# Designing a nanobody against MepB

The target is the bacterial protein MepB: MTIYKRIGDGPIQPYDVSDPIDFLVISARKDSSLGQFVFPKSILIKHKILSNKGEGGKRAIRIYPPWDAPTSLQAQKTQTWQLKYFLNIPVNEPIDISRTNILYDLE

Starting nanobody, numbered sequentially along its chain: QLQLVESGGGLVQAGGSMRLSCAASGSIFAYTMGWHRQAPGKQRELVAAIFVHDTKYDDSVKGRFTISRDNTKNTVYLQMNSLKVEDTAVYYCARGYFTEEEFDYWGQGTQVTVSS

Predicted complex (target, then binder):
């Protein structure tokens, strides 16, 4: 998934730690399965997704929903930390309110 | 609403093996699933936990017990090998969020008795 900004006609660049964002929310769907990742800014900083004073950061990240079955050790490690921030959105059942509150930092 | 039902407990000789199952009435993916045990007169203790690709074991069972899950059956397993008398306890399945010490859904437990 691409996660970048563009200022005017300039080149694409990562979001920066100084940008006024609270969360990166990414929806994922496969067949009847639906969910969203809710990544707080602190986690984006921890995993070096945001640039700092214009240095580093990423313009795209690979997302690993629960229905993906990565086989490489690095992909499995990435899926493990990403799924801490995943909210399942069931078709025929209520959303997990407690998990929603935790992820969106609601009471 | 979520129901967790343990099965597979019973009487086993020391040195033997046993496999516990925990069937969930709802989804277990992207949650921490754990096995706890409580021996008579003791506090309930975490035995093993699984979250996605990560597993954690109490030192007393490391190398002898294996936690696993089948996401298509919403079922968690505890394979117990080289059983000892001190493994005798009621074993509980639990589900929690991604923190390893906060479990909010519990089964009713299954008795494991290891005889010498």

All structures and binding outcomes here are computed predictions, with no laboratory measurement behind them.

## Aromatic side chains in the binding loops

Q: Design 1 makes F29Y+F51Y in the nanobody. Phe29 in CDR1 rests on MepB's Pro66, and Phe51 in CDR2 lies against its Thr80, Leu83 and Lys84. What does adding a hydroxyl to each ring do?

A: The result is a far poorer predicted binder than the starting nanobody, which remains the parent sequence, the best design so far. The variant cannot be placed reliably on MepB, so no contacts explain the loss.

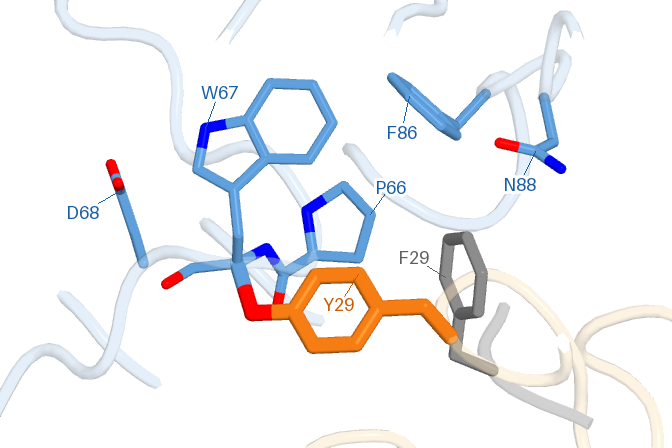
F29Y near MepB's Pro66, Trp67 and Phe86, with the old side chain gray, the new one orange and target residues blue. Only one of the repeated predictions is pictured each time, with dashes for its possible hydrogen bonds; the text counts only contacts that most of the models share.

Q: Design 2 is Y31H+F51G+Y97W. Tyr31 hydrogen-bonds to the target's Asp96 and leans on Arg99, Phe51 covers its Thr80, Leu83 and Lys84, and Tyr97 in CDR3 meets its Ser98, Arg99 and Ile102. How does it fare?

A: It is a much poorer predicted binder, with no dependable pose. Glycine removes the ring at position 51, a plausible cost, but the three changes cannot be judged separately.

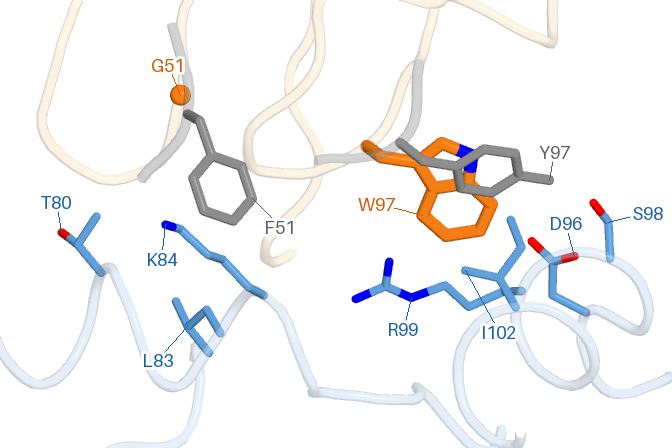
Y97W and F51G with MepB's Thr80, Leu83, Lys84, Arg99 and Ile102.

Q: Design 3 is F29Y+T99S+E102G. Phe29 touches the target's Pro66, while the nanobody's Thr99 and Glu102 make no lasting contact with MepB. What follows?

A: This is about as good a predicted binder as the parent sequence, and it is not kept. Tyr29 touches the target's Pro66, Gln79 and Leu83 and hydrogen-bonds to Gln79, but the nanobody's Ala30 loses its backbone hydrogen bond to MepB's Arg99. Gain and loss may cancel.

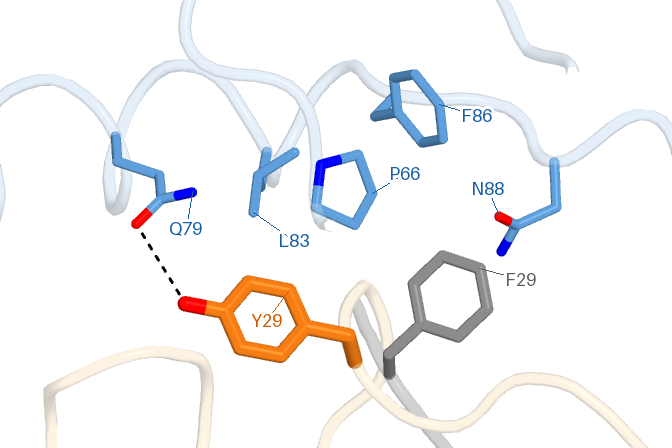
F29Y among MepB's Pro66, Gln79 and Leu83.

## Contacts along MepB's helices

Q: Design 4 is H53R+D54E+Y97Q. His53 contacts the target's Gln76 and hydrogen-bonds to Gln79, Asp54 only grazes its Thr80, and Tyr97 lies on its Ser98, Arg99 and Ile102. What happens?

A: The design is a better predicted binder and becomes the parent sequence. Arg53 keeps the histidine's contacts, and the longer Glu54 settles against MepB's Thr80. Gln97 still touches the target's Arg99 and Ile102, and now hydrogen-bonds to Asp96 and Arg99. An amide both donates and accepts hydrogen bonds, which may suit this acidic and basic pair, although the gain belongs to the three changes together.

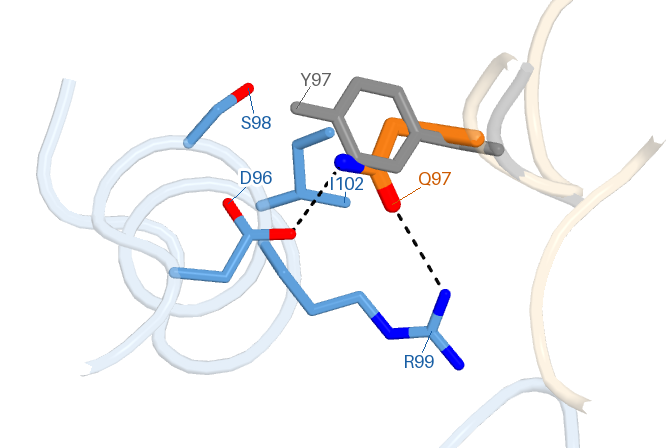
Y97Q beside MepB's Asp96, Ser98, Arg99 and Ile102.

Q: Design 5 is F29Y+F51Y+E100D. Phe29 now touches the target's Pro66 and Leu83, Phe51 sits on its Thr80, Leu83 and Lys84, and Glu100 has no steady partner on MepB. How does it compare?

A: A far poorer predicted binder results, without a trustworthy pose. It shares both new tyrosines with design 1, but there are no contacts from which to read a cause.

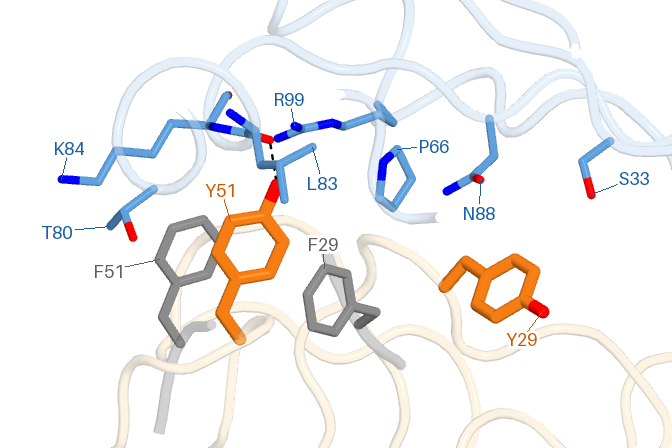
F29Y and F51Y with MepB's Pro66, Thr80, Leu83 and Lys84.

Q: Design 6 is F29Y+F51Y+G96S. Both phenylalanines start with the contacts just described, and the nanobody's Gly96 has no lasting contact with MepB. What is the outcome?

A: This one is a better predicted binder, and all three changes are carried forward. Tyr29 stays on the target's Pro66 and Leu83, while Tyr51 lies against Thr80 and Lys84 and hydrogen-bonds to their backbone. Framework residue Asn71 gains a hydrogen bond to the backbone of MepB's Pro66, and Gln97's backbone gains one to its Arg99, though Val52 leaves its Thr80.

Ser96 makes no steady target contact. Since designs 5 and 6 differ only at nanobody positions 96 and 100, the serine may shape CDR3 so that the tyrosines fit, but the contacts do not establish this.

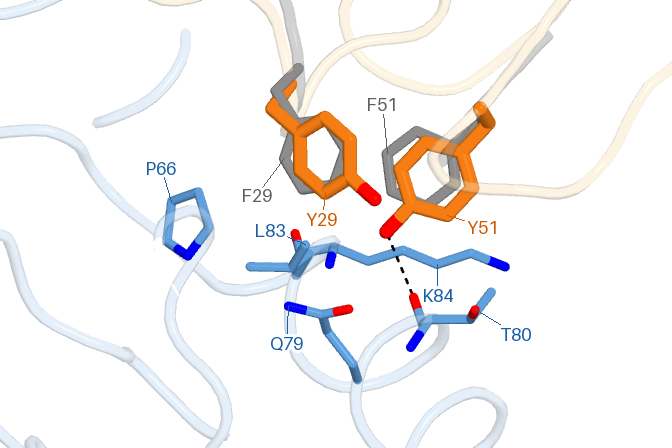
F51Y and F29Y with MepB's Pro66, Gln79, Thr80, Leu83 and Lys84.

Q: Design 7 is Y29Q+Y31D+R53N. Tyr29 rests on MepB's Pro66 and Leu83, Tyr31 engages its Asp96 and Arg99, and Arg53 meets its Gln76 and Gln79. How do smaller polar residues do?

A: They make a much poorer predicted binder whose placement is uncertain. Two rings are gone, and Asp31 would put a negative charge near the target's Asp96. Either could contribute.

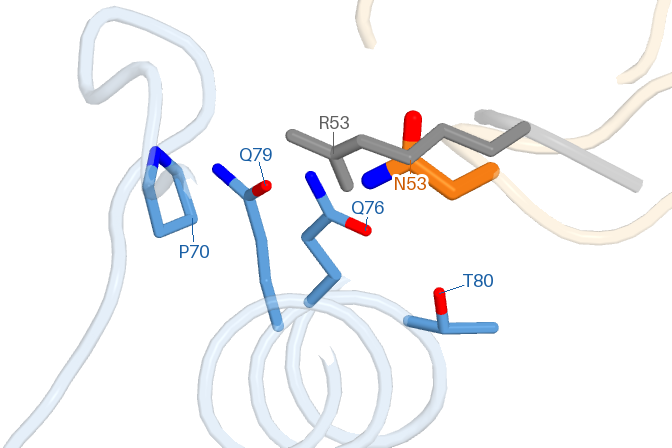
R53N near MepB's Pro70, Gln76, Gln79 and Thr80.

Q: Design 8 is Y31W+Y51N+F98N. Tyr31 hydrogen-bonds to MepB's Asp96, Tyr51 to the backbone of its Thr80 and Lys84, and Phe98 touches its Lys84, Arg99 and Ile102. What comes of exchanging these rings?

A: The variant is a far poorer predicted binder, and no reliable complex emerges. Asparagine is probably too small to cover the same surfaces, and tryptophan lacks Tyr31's hydroxyl.

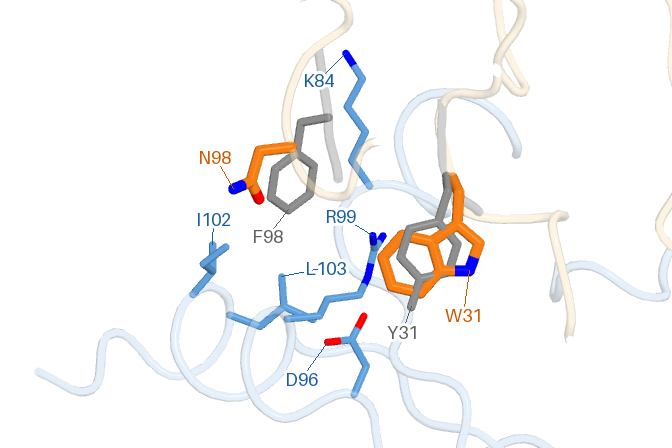
F98N and Y31W, laid onto the parent sequence's pose, near MepB's Lys84, Asp96, Arg99 and Ile102.

Q: Design 9 is A30Q+Y51A+V52Y. Ala30 touches the target's Phe86 and hydrogen-bonds through its backbone to Arg99, Tyr51 holds MepB's Thr80 and Lys84, and Val52 meets its Leu83. What does redistributing the bulk do?

A: It yields a much poorer predicted binder with no settled pose. Larger residues may crowd positions 30 and 52, while alanine cannot supply Tyr51's ring or hydroxyl.

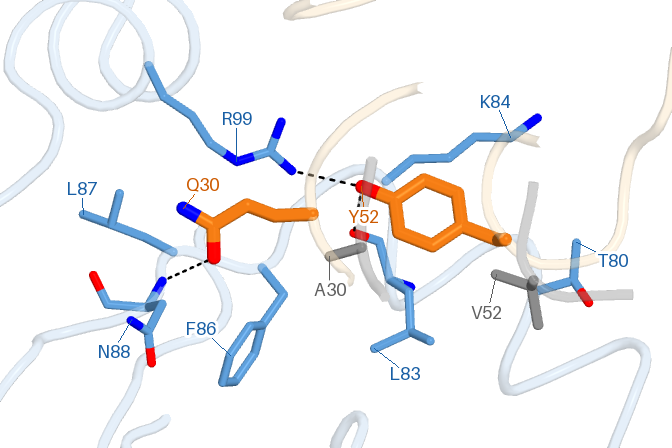
A30Q and V52Y with MepB's Thr80, Leu83, Phe86 and Arg99.

## CDR3 and its surroundings

Q: Design 10, Y51F+Q97Y, restores two starting residues. Tyr51 hydrogen-bonds to the backbone of MepB's Thr80 and Lys84, and Gln97 to its Asp96 and Arg99. How does the reversal fare?

A: It is a far poorer predicted binder. Phe51 lies on the target's Thr80, Leu83 and Lys84 without hydrogen bonds. Tyr97 touches MepB's Arg99, Ile102 and Leu103 and bonds to the Lys84 backbone instead of Asp96 and Arg99. The nanobody's Asn71 also loses its bond to Pro66, and Phe98 its contact with Lys84. The polar network appears to matter, though neither change is isolated.

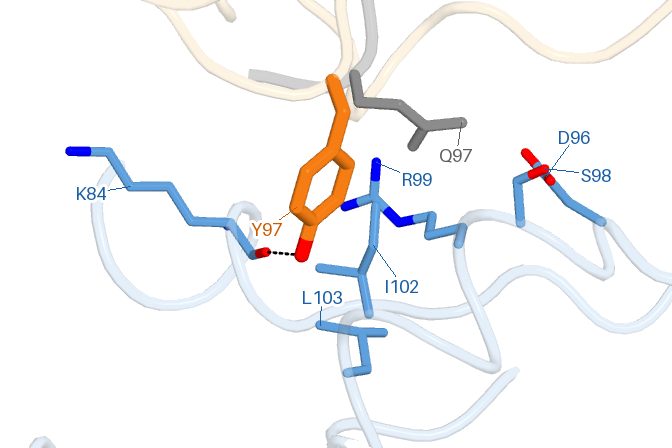
Q97Y among MepB's Lys84, Asp96, Arg99, Ile102 and Leu103.

Q: Design 11 is E100D+E102P. Neither of these CDR3 glutamates is in steady contact with MepB. What is the effect?

A: A better predicted binder emerges and becomes the parent sequence. Asp100 and Pro102 have no lasting target partners either, so contacts do not explain the gain. Proline restricts the backbone and might steady the loop. Asp100, also present in design 5, is evidently tolerated in this setting.

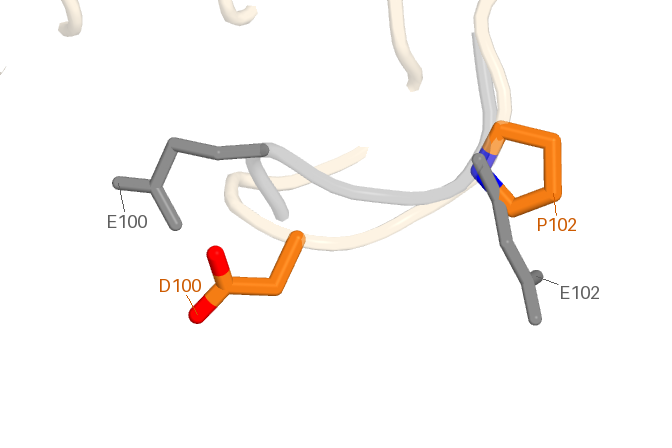
E100D and E102P, with no target residue close enough to be drawn.

## CDR1 beside MepB's Phe86, Asp96 and Arg99

Q: Design 12 is S27Y+A30I+Y31Q. Ser27 just brushes the target's Asn88, Ala30 engages its Phe86 and Arg99, and Tyr31 its Asp96 and Arg99. How does the altered loop do?

A: The design is a much poorer predicted binder. Tyr27 reaches MepB's Pro66, and Ile30 touches its Pro66, Leu83, Phe86 and Arg99 but lacks alanine's backbone hydrogen bond. Gln31 scarcely reaches the target's Asp96. Hydrogen bonds from the nanobody's Asn71 to Pro66 and from its Gln97 side chain to Arg99 also disappear. Added nonpolar contact seems not to repay these losses.

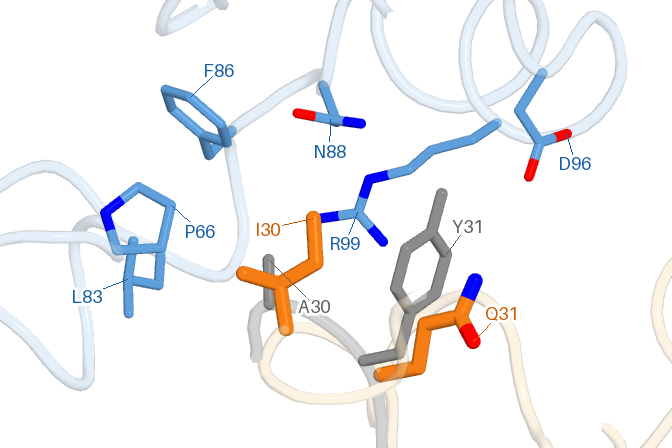
A30I and Y31Q with MepB's Pro66, Leu83, Phe86, Asp96 and Arg99.

Q: Design 13 is A30T+Y31K+Y51D. Ala30 sits by MepB's Phe86, Tyr31 by its Asp96 and Arg99, and Tyr51 on its Thr80 and Lys84. What happens when charges replace the rings?

A: This gives a far poorer predicted binder that cannot be confidently positioned. Lys31 might pair with the target's Asp96 but would also approach its positive Arg99, and Asp51 is probably too short to replace tyrosine.

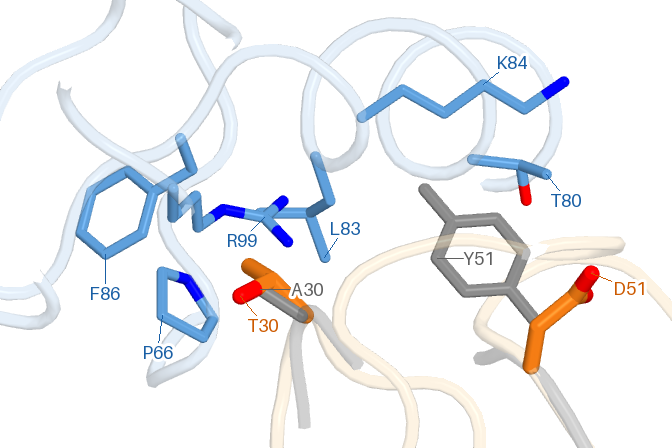
Y51D and A30T, laid onto the parent sequence's pose, near MepB's Thr80, Lys84, Phe86 and Arg99.

Q: Design 14 is A30S+Y31D. Ala30 touches the target's Phe86 and bonds to Arg99, while Tyr31 bonds to its Asp96 and rests on Arg99. What do these two changes do alone?

A: They produce a much poorer predicted binder, with no dependable pose. Changes in CDR1 are thus enough to cause a large loss. Losing the ring and repelling MepB's Asp96 is a likely reason, though Ser30 may share the blame.

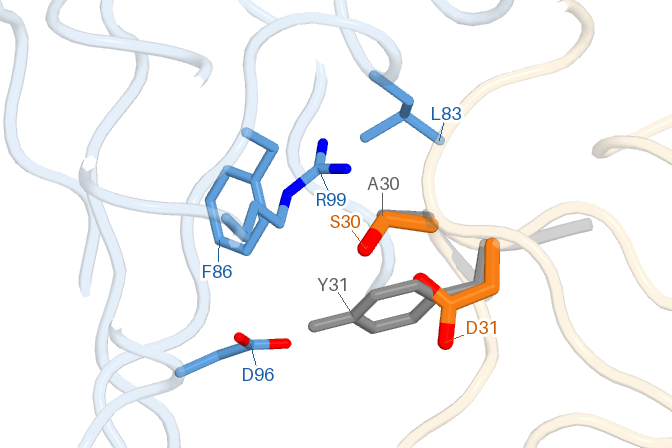
A30S and Y31D beside MepB's Leu83, Phe86, Asp96 and Arg99.

## CDR2 on the helix from Gln76 to Lys84

Q: Design 15 is S27Q+Y51L+R53T. Ser27 skims MepB's Asn88, Tyr51 bonds to the backbone of its Thr80 and Lys84, and Arg53 touches its Gln76 and bonds to Gln79. How does it compare?

A: Against the parent sequence it is a far poorer predicted binder, and its pose is unresolved. Leucine's side chain cannot hydrogen-bond, and threonine may fall short of the target's Gln79.

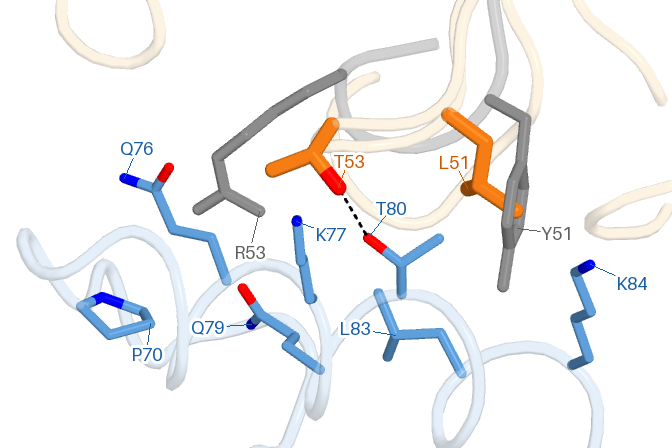
R53T and Y51L along MepB's Gln76, Gln79, Thr80 and Lys84.

Q: Design 16 is Y51W+R53L+Q97K. Tyr51 hydrogen-bonds to the target's Thr80 and Lys84 backbone, Arg53 to its Gln79, and Gln97 to its Asp96 and Arg99. What results?

A: A much poorer predicted binder, with no reliable placement. Tryptophan may not fit tyrosine's site, leucine has no polar group, and Lys97 could be repelled by MepB's Arg99.

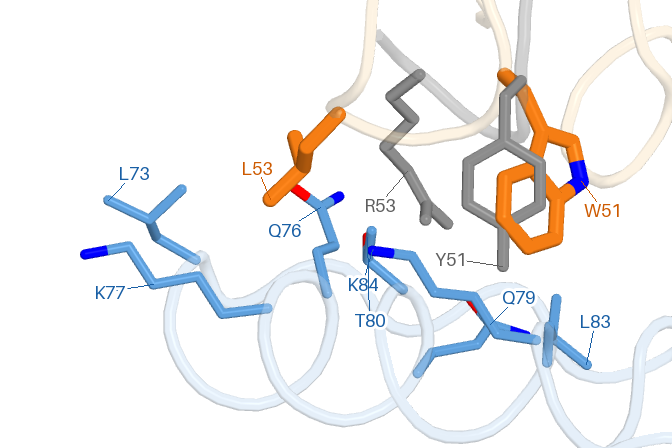
Y51W and R53L along MepB's Gln76, Gln79, Thr80, Leu83 and Lys84.

## What MepB wants from a binder

The best overall is design 11, carrying F29Y+F51Y+H53R+D54E+G96S+Y97Q+E100D+E102P. It is a far better predicted binder than the starting nanobody, and its interface is modelled with moderate confidence.

Its sequence: QLQLVESGGGLVQAGGSMRLSCAASGSIYAYTMGWHRQAPGKQRELVAAIYVRETKYDDSVKGRFTISRDNTKNTVYLQMNSLKVEDTAVYYCARSQFTDEPFDYWGQGTQVTVSS

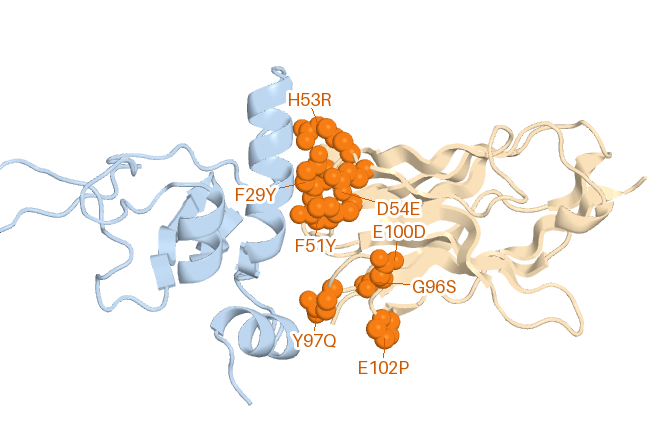
The final complex, with MepB pale blue, the nanobody pale orange and side chains that differ from the start as orange spheres.

At MepB's Asp96 and Arg99, the predictions favor hydrogen-bonding partners: the nanobody's Tyr31, Gln97 and the backbone of a small Ala30. Its Arg95 adds a salt bridge to Asp96.

Along the target's helix from Gln76 to Lys84, they favor Tyr51, with a ring for contact and a hydroxyl for the backbone, beside a compact Val52 and the long, charged Arg53 and Glu54. Tyr51 succeeds only in designs that also have Ser96. Around these, Tyr29 covers MepB's Pro66 and Leu83, Asn71 bonds to the Pro66 backbone, and Phe98 meets its Lys84 and Ile102. The nanobody's Asp100 and Pro102 are favored as a pair despite making no steady contact.

The predictions argue against enlarging Ala30, replacing Tyr31 or Tyr51, and trading hydrogen bonds for bulk. Because every design combines changes, these preferences are firmer for the combinations than for any single residue.